The target is a glutaredoxin-like protein with the sequence: MYLLHYLNLGQSSKSVLELLLRRMSTHSKDLPVLTLFTKDSCTLCEEAKEELEPYRHRFMLQEVDITVPENSVWYERYKYDIPVFHLNGQFLMMHKVNFKILEKRLTKLEEESNQSA

The starting design is an 83-residue helical minibinder with the sequence: GLSPKERRELRDFLQSFINVILGEFFPDDDQDIAYEYMEELKALAREILESGNPGKFKSVMEPFLNRHGIDFDDAYEMHLEDQ

Predicted starting complex, target first:
Amino acid sequence: MYLLHYLNLGQSSKSVLELLLRRMSTHSKDLPVLTLFTKDSCTLCEEAKEELEPYRHRFMLQEVDITVPENSVWYERYKYDIPVFHLNGQFLMMHKVNFKILEKRLTKLEEESNQSA
Amino acid sequence: GLSPKERRELRDFLQSFINVILGEFFPDDDQDIAYEYMEELKALAREILESGNPGKFKSVMEPFLNRHGIDFDDAYEMHLEDQ
Repeated sequence: MYLLHYLNLGQSSKSVLELLLRRMSTHSKDLPVLTLFTKDSCTLCEEAKEELEPYRHRFMLQEVDITVPENSVWYERYKYDIPVFHLNGQFLMMHKVNFKILEKRLTKLEEESNQSA
Repeated sequence: GLSPKERRELRDFLQSFINVILGEFFPDDDQDIAYEYMEELKALAREILESGNPGKFKSVMEPFLNRHGIDFDDAYEMHLEDQ
């Protein structure tokens, strides 16, 4: 990147930098993060993941094992309710996948992303 | 009162309704606040289940919803749409 050769510009290293930053910002990291609170041997959690397979291109799946010591807050909150899902850190649904809620929230976020582009 | 099948159906309905309330009517709330609402809603659902009377659904849920500015009929309609 030739940032400094534009100092005579006043000029515009800005144009090249803007182009590079735009390319860097338009990838899959723009997808919302769907967090699944789960544990080993959670049959309902595995069933929920299977139901989500058609939607995997619309979010990044993050699994949180509530039984590890670092997650004790989530264990105390959700141990009787897993699977529990958050979307971008906000509560979404529990016990099972609710496709209409999921579709509404994903569509809202996708529309917001397109508008800010 | 309720048969085992009817009791299971009522439990499933109440769990689904709680999901709708938490997911549709409090989407921007802090996770700690959302958790408090979840626990309160679960206690209300437990009251309805223990009564064995599905007819208590509105009278038990509506005071909570009204405290939070949620119209019961709006919440119930949203639940039906999400099913």

The site centres on a target strand bearing the hydrophobic residues Phe91, Leu92, Met93 and Met94. To one side lie Arg77, Tyr78 and Asp81, and to the other a largely basic helix carrying Lys100, Ile101, Lys104 and Arg105. In the starting design, binder helix 1 lies against the strand, helix 2 meets the Arg77 side, and the end of helix 4 reaches the basic helix. All structures and effects on binding described here are computed predictions rather than measurements.

The first trial combines three binder substitutions, Ile18 to Val, Lys42 to His and Glu81 to Lys, and the variant is predicted to bind far worse than the start. Originally, Ile18 rests against target Met94, Lys42 forms a salt bridge with target Asp81, and the backbone of binder Glu81 hydrogen bonds to target Lys100. The variant cannot be placed reliably on the target. Reduced packing, a lost charge pair and a new positive charge near the basic helix could each contribute.

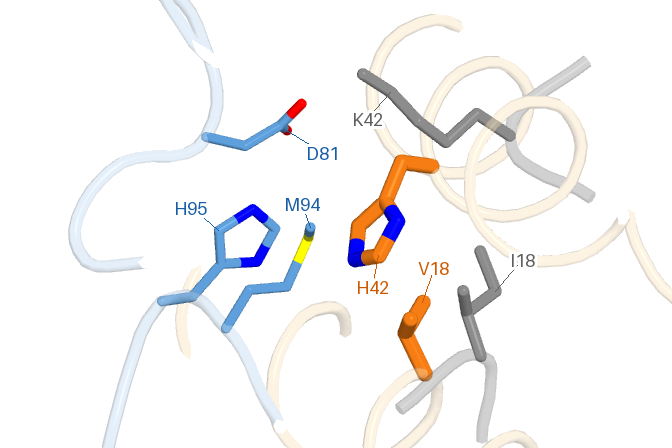
Binder Lys42 to His and Ile18 to Val beside target Asp81, Met94 and His95, with old side chains in gray, new ones in orange and target residues in blue. The close-ups each come from a single predicted structure, whose polar contacts are dashed; the text goes by what most predictions agree on, which may be fewer bonds.

In the second trial, Ile18 to Tyr, predicted affinity falls. No dependable arrangement of the complex emerges, but the space that isoleucine occupies against target Met94 may be too tight for an aromatic ring.

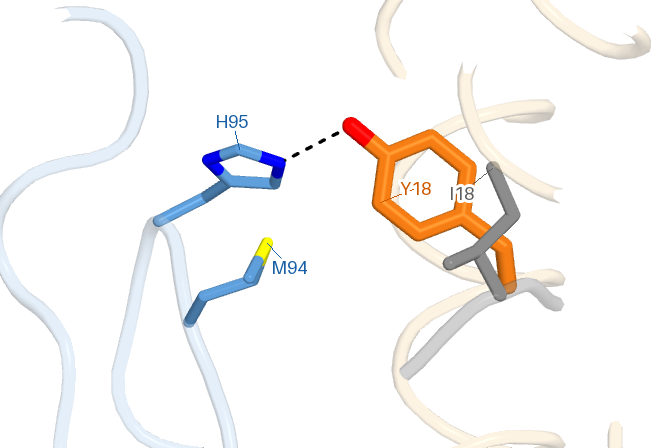
Binder Ile18 to Tyr, with target Met94 and His95.

The third trial, Tyr35 to Asp, is predicted to be severely damaging. Tyrosine lies against target Arg77, and its ring offers a broad surface of the kind arginine often favors. Although aspartate could in principle pair with that residue, the variant has no well-defined binding position, suggesting that a short acid cannot replace the ring's packing.

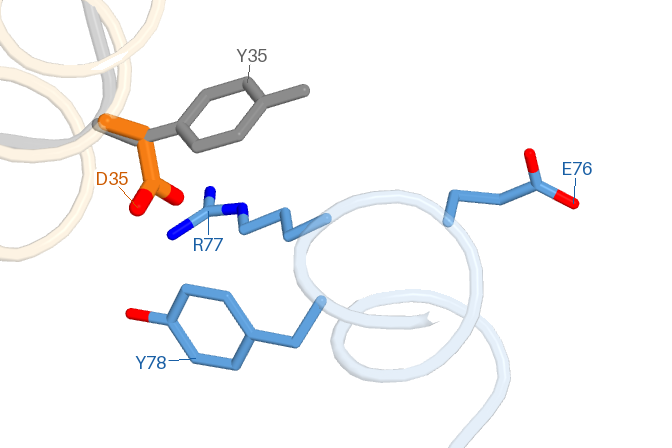
Binder Tyr35 to Asp, laid onto the earlier design's pose, near target Glu76, Arg77 and Tyr78.

Glu81 to Leu, the fourth trial, is predicted to be tolerated, with no clear gain. The hydrogen bond to target Lys100 survives, presumably because it uses the binder's backbone, and binder Asp28 adds a backbone hydrogen bond to target Gln90. The substitution is not kept.

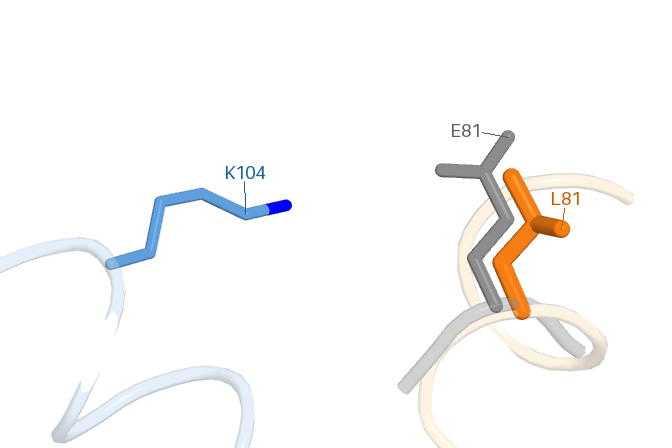
Binder Glu81 to Leu, with target Lys104.

The fifth trial makes Glu24 to Phe, Glu81 to Phe and Asp82 to Gln together, and predicted affinity falls sharply. In the start, binder Glu24 and Asp82 both form salt bridges with target Lys104, and they touch target Ile101 and Lys100 respectively. The variant's contacts are uncertain. Removing so much negative charge opposite a basic helix is a plausible cause, though the added rings may also interfere.

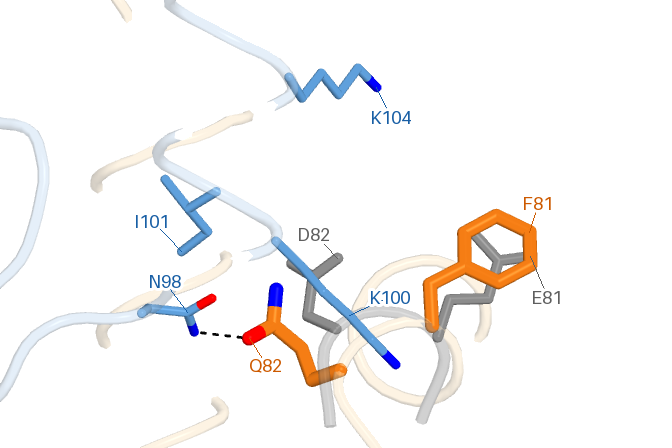
Binder Asp82 to Gln and Glu81 to Phe, with target Asn98, Lys100, Ile101 and Lys104.

With Asn66 to Glu, the sixth trial, predicted binding is essentially unchanged. This helix 3 position makes no lasting contact with the target in either form. Binder Pro27 and Asp28 pick up contacts with target Arg105 and Gln90 respectively, to no evident benefit, and the start remains the best design so far.

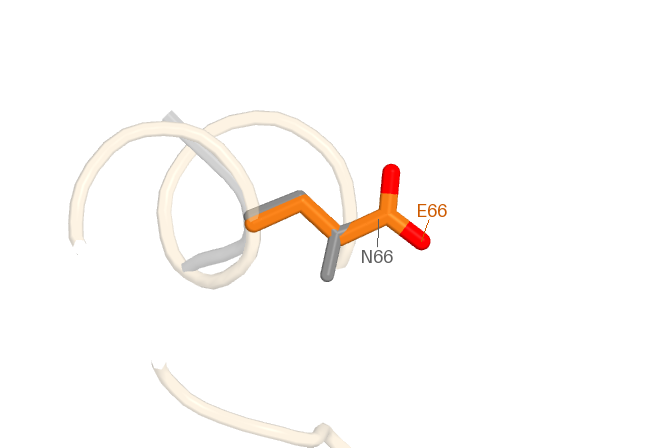
Binder Asn66 to Glu, with no target residue near enough to be drawn.

The seventh trial, comprising Gln15 to Asn, Leu22 to Ser and Gln31 to His, is predicted to bind far worse. The original residues lie against target His95, Phe91 and His86 respectively, whereas the variant finds no convincing placement. Trading leucine for a small polar residue probably sacrifices hydrophobic contact with Phe91, but its effect cannot be separated from the other two.

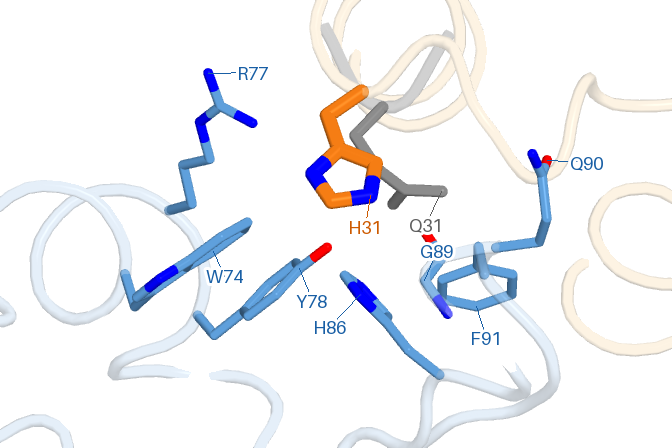
Binder Gln31 to His, laid onto the earlier design's pose, among target residues including His86, Gln90 and Phe91.

The eighth trial is Gly23 to Ser, and predicted affinity rises greatly. Glycine, in helix 1, only grazes target Phe91, Leu92 and Arg105. Serine hydrogen bonds to the backbone of Leu92 and packs against target Ile101, which binder Asp82 now also reaches. A small hydroxyl-bearing side chain seems well suited to engaging the strand at such close quarters. This apparently outweighs the packing lost by binder Ile18, Asn19 and Glu24 against target Met94, Met93 and Ile101 respectively. The Ser23 variant becomes the best design so far.

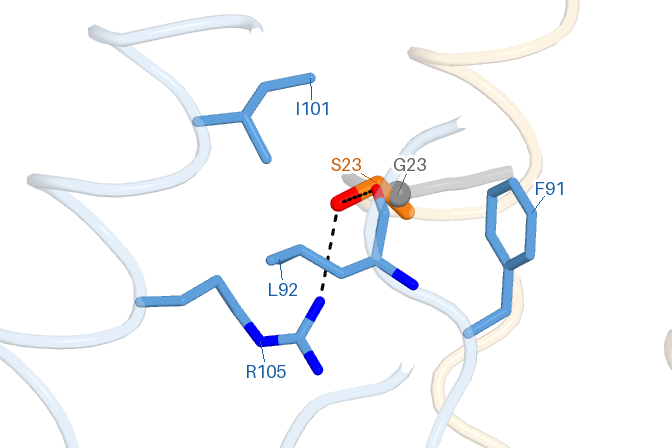
Binder Gly23 to Ser, with target Phe91, Leu92, Ile101 and Arg105.

On this background, the ninth trial introduces Glu24 to Val, Arg67 to Lys and Glu77 to Lys, a combination predicted to be highly damaging. Valine loses both the packing and the salt bridge that Glu24 makes with target Lys104, and binder Asp82 leaves target Ile101. Binder positions 67 and 77 have no stable target contact before or after, so the lost bridge is the likeliest explanation, although it is not tested alone.

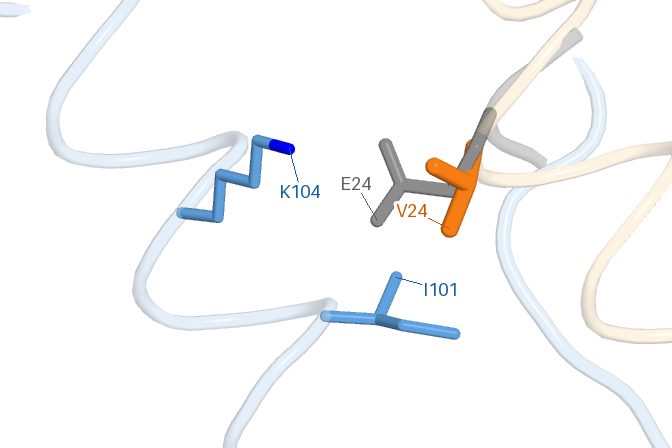
Binder Glu24 to Val, with target Ile101 and Lys104.

Gln15 to Ile, the tenth trial, is predicted to be advantageous. Glutamine packs only against target His95, whereas isoleucine also covers Met94, plausibly extending the hydrophobic face of helix 1. Binder Ile18 returns to target Met94, binder Asn19 shifts its packing from Met94 to Met93, and binder Asp82 moves from target Ile101 to Lys100. Although binder Gln31 loses a hydrogen bond to the backbone of target Gly89, Ile15 is carried forward with Ser23.

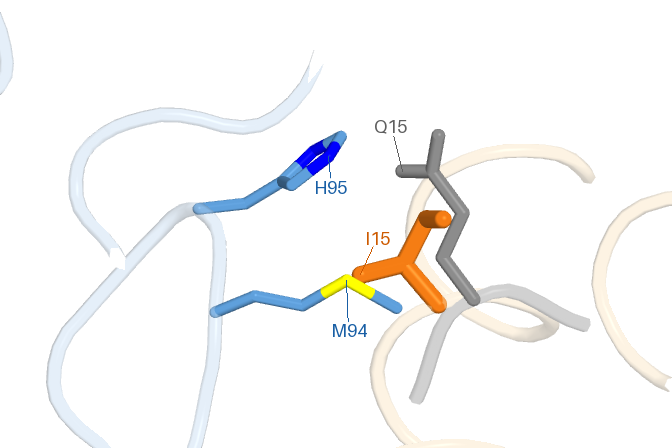
Binder Gln15 to Ile, with target Met94 and His95.

The eleventh trial joins Glu24 to Val, Pro27 to Glu and Met38 to Leu, and is predicted to bind far worse than the best design so far. Valine again gives up the bridge to target Lys104, while Leu38 keeps methionine's contact with target Met94 but misses Tyr78. In the binder loop, where proline makes only glancing contact, Glu27 gains a backbone hydrogen bond to target Gln90, packing against Arg105 and a salt bridge with Lys108. These additions appear not to offset the losses, and removing proline may itself loosen the loop.

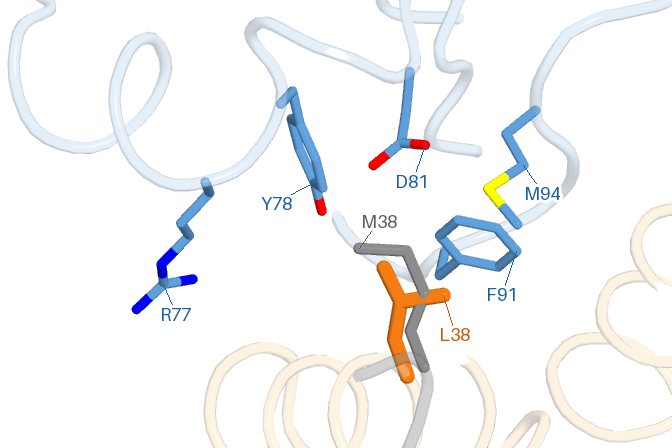
Binder Met38 to Leu, with target Arg77, Tyr78, Asp81, Phe91 and Met94.

The twelfth trial, Gln31 to Leu, leaves predicted affinity about level. Leucine retains contact with target His86 and exchanges Trp74 for Gly89 and Gln90. The trade seems even, and glutamine stays.

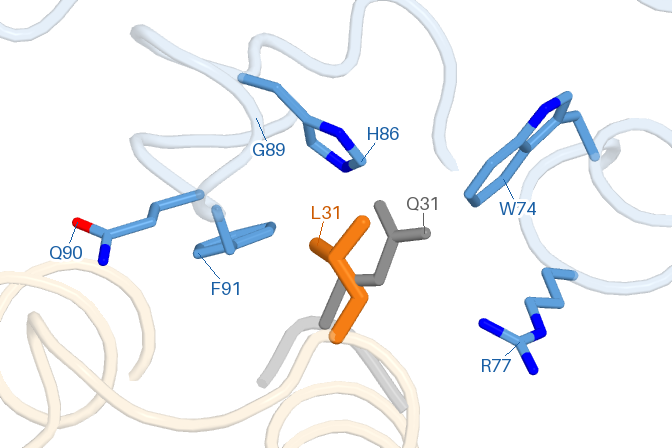
Binder Gln31 to Leu, among target residues including Trp74, His86, Gly89 and Gln90.

In the thirteenth trial, Tyr35 to Lys, predicted affinity falls steeply. The ring that rests on target Arg77 gives way to a positive charge, and the binder's position becomes uncertain. Repulsion may contribute, but since aspartate also fares badly here, loss of the ring is the simpler common explanation.

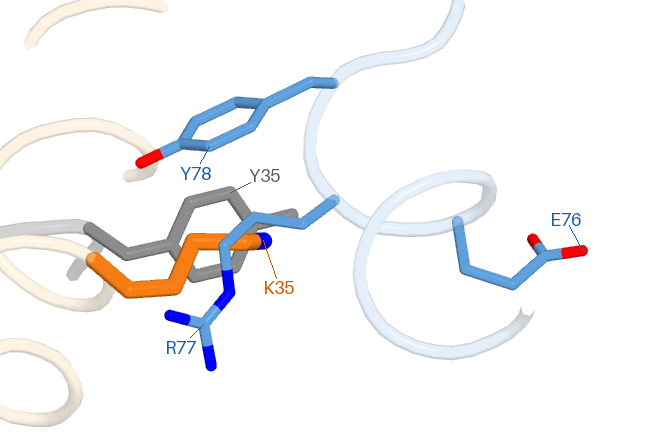
Binder Tyr35 to Lys, with target Glu76, Arg77 and Tyr78.

The fourteenth trial brings together Ser16 to Gln, Ala34 to Val and Asp82 to Leu, and the variant is predicted to bind better. Ser16 has no persistent partner, but the longer glutamine reaches target Lys96 and hydrogen bonds to Asn98. Leu82 gives up aspartate's bridge to target Lys104, keeps contact with Lys100, and adds packing against Ile101 and a backbone hydrogen bond to Asn98. Position 34 only brushes target Phe91 in either form. Elsewhere, binder Ser23 gains a backbone hydrogen bond to target Arg105, binder Glu24 packs against Lys104, binder Gln31 moves from Trp74 and His86 to Gln90, and binder Glu81 loses its bond to Lys100. Positions 16 and 82 are plausible sources of the gain, but neither is isolated, and all three substitutions are retained.

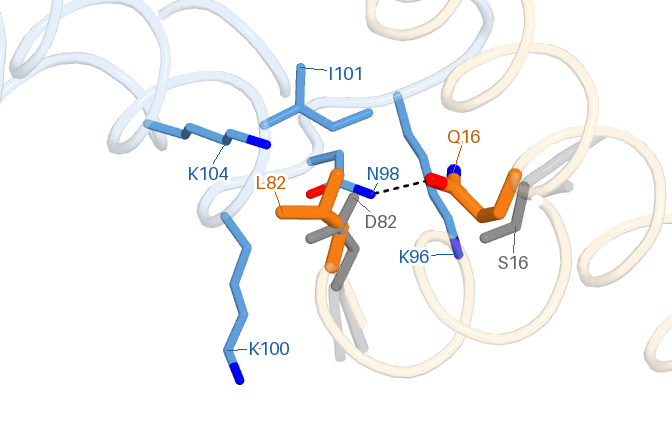
Binder Asp82 to Leu and Ser16 to Gln, with target Lys96, Asn98, Lys100, Ile101 and Lys104.

Asn19 to Met, the fifteenth trial, is predicted to be damaging. Asparagine touches target Met93 and hydrogen bonds to the backbone of Met94. Methionine spreads across target Phe91, Met93, Met94, Asn98 and Ile101 but loses that bond. Binder Met38 also gains contact with Phe91, while binder Ile15 parts from Met94. A well-placed polar bond to the strand thus appears more valuable here than broader packing.

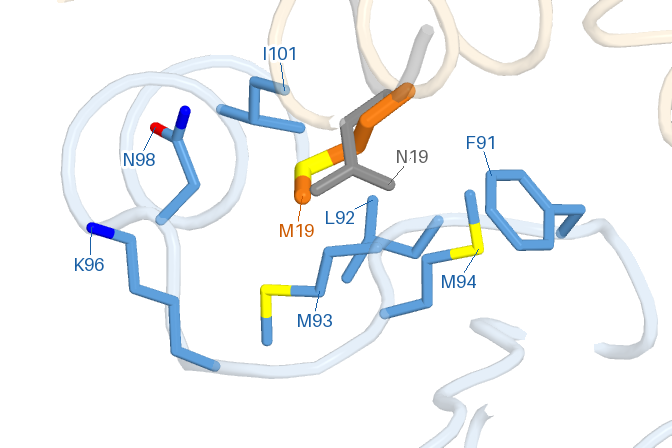
Binder Asn19 to Met, among target residues including Phe91, Met93, Met94, Asn98 and Ile101.

The sixteenth trial, Asp28 to Phe, is predicted to be neutral. Either side chain at this loop position merely skims target Gln90. Binder Asp29 gains a hydrogen bond to Gln90, and binder Gln31 and Val34 settle against target His86 and Phe91 respectively, but these contacts bring no predicted advantage and the substitution is set aside.

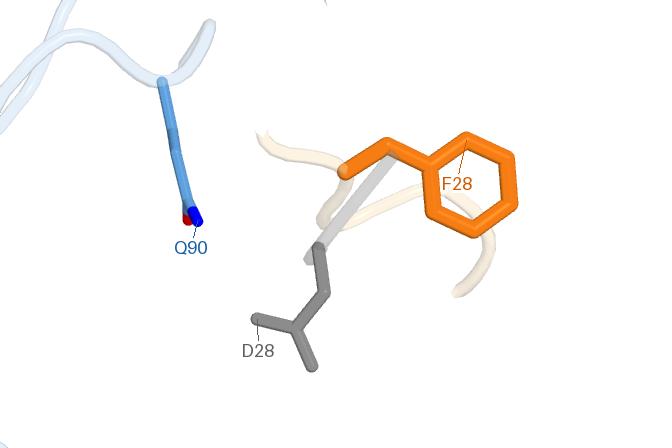
Binder Asp28 to Phe, with target Gln90.

The best design overall is that of the fourteenth trial, carrying Gln15 to Ile, Ser16 to Gln, Gly23 to Ser, Ala34 to Val and Asp82 to Leu. It is predicted to bind far better than the start, through a confidently modelled interface. Its sequence is: GLSPKERRELRDFLIQFINVILSEFFPDDDQDIVYEYMEELKALAREILESGNPGKFKSVMEPFLNRHGIDFDDAYEMHLELQ

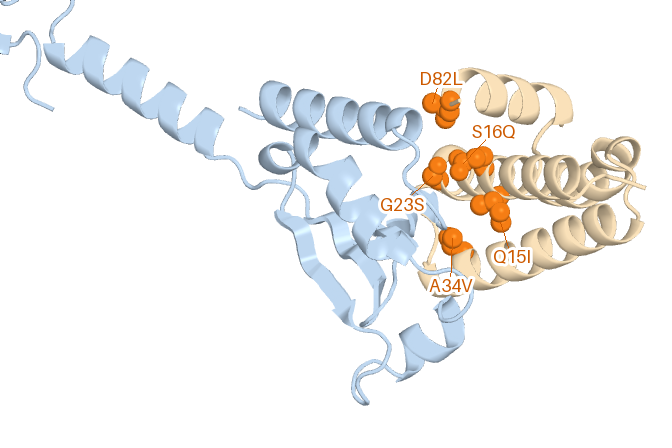
The final complex, with the target in pale blue, the binder in pale orange and side chains that differ from the start as orange spheres.

Against this target, the predictions favor a binder whose first helix combines hydrophobic packing with hydrogen bonds to the central strand. Ile15, Ile18 and Leu22 cover target Met94 and Phe91, while Asn19 bonds to the strand's backbone. Serine at position 23 gives the largest predicted gain, and in the final design it packs against target Leu92 and bonds through its backbone to Arg105. On one flank, the favored design sets aromatic Tyr35 against target Arg77 and flexible Met38 against Tyr78 and Met94, with binder Asp32 and Lys42 pairing with target Arg77 and Asp81. On the other, acidic Glu24 bridges target Lys104 and Arg105, and Gln16 and Leu82, favored as a set with Val34, extend the interface around target Asn98.

The predictions argue against aspartate or lysine at binder position 35, tyrosine at 18 and methionine at 19, and, on the evidence of combined substitutions only, against a hydrophobic residue at 24. The single substitutions tried at binder positions 28, 31, 66 and 81 make little difference even where they add contacts, so a new contact alone is no reason to expect tighter binding.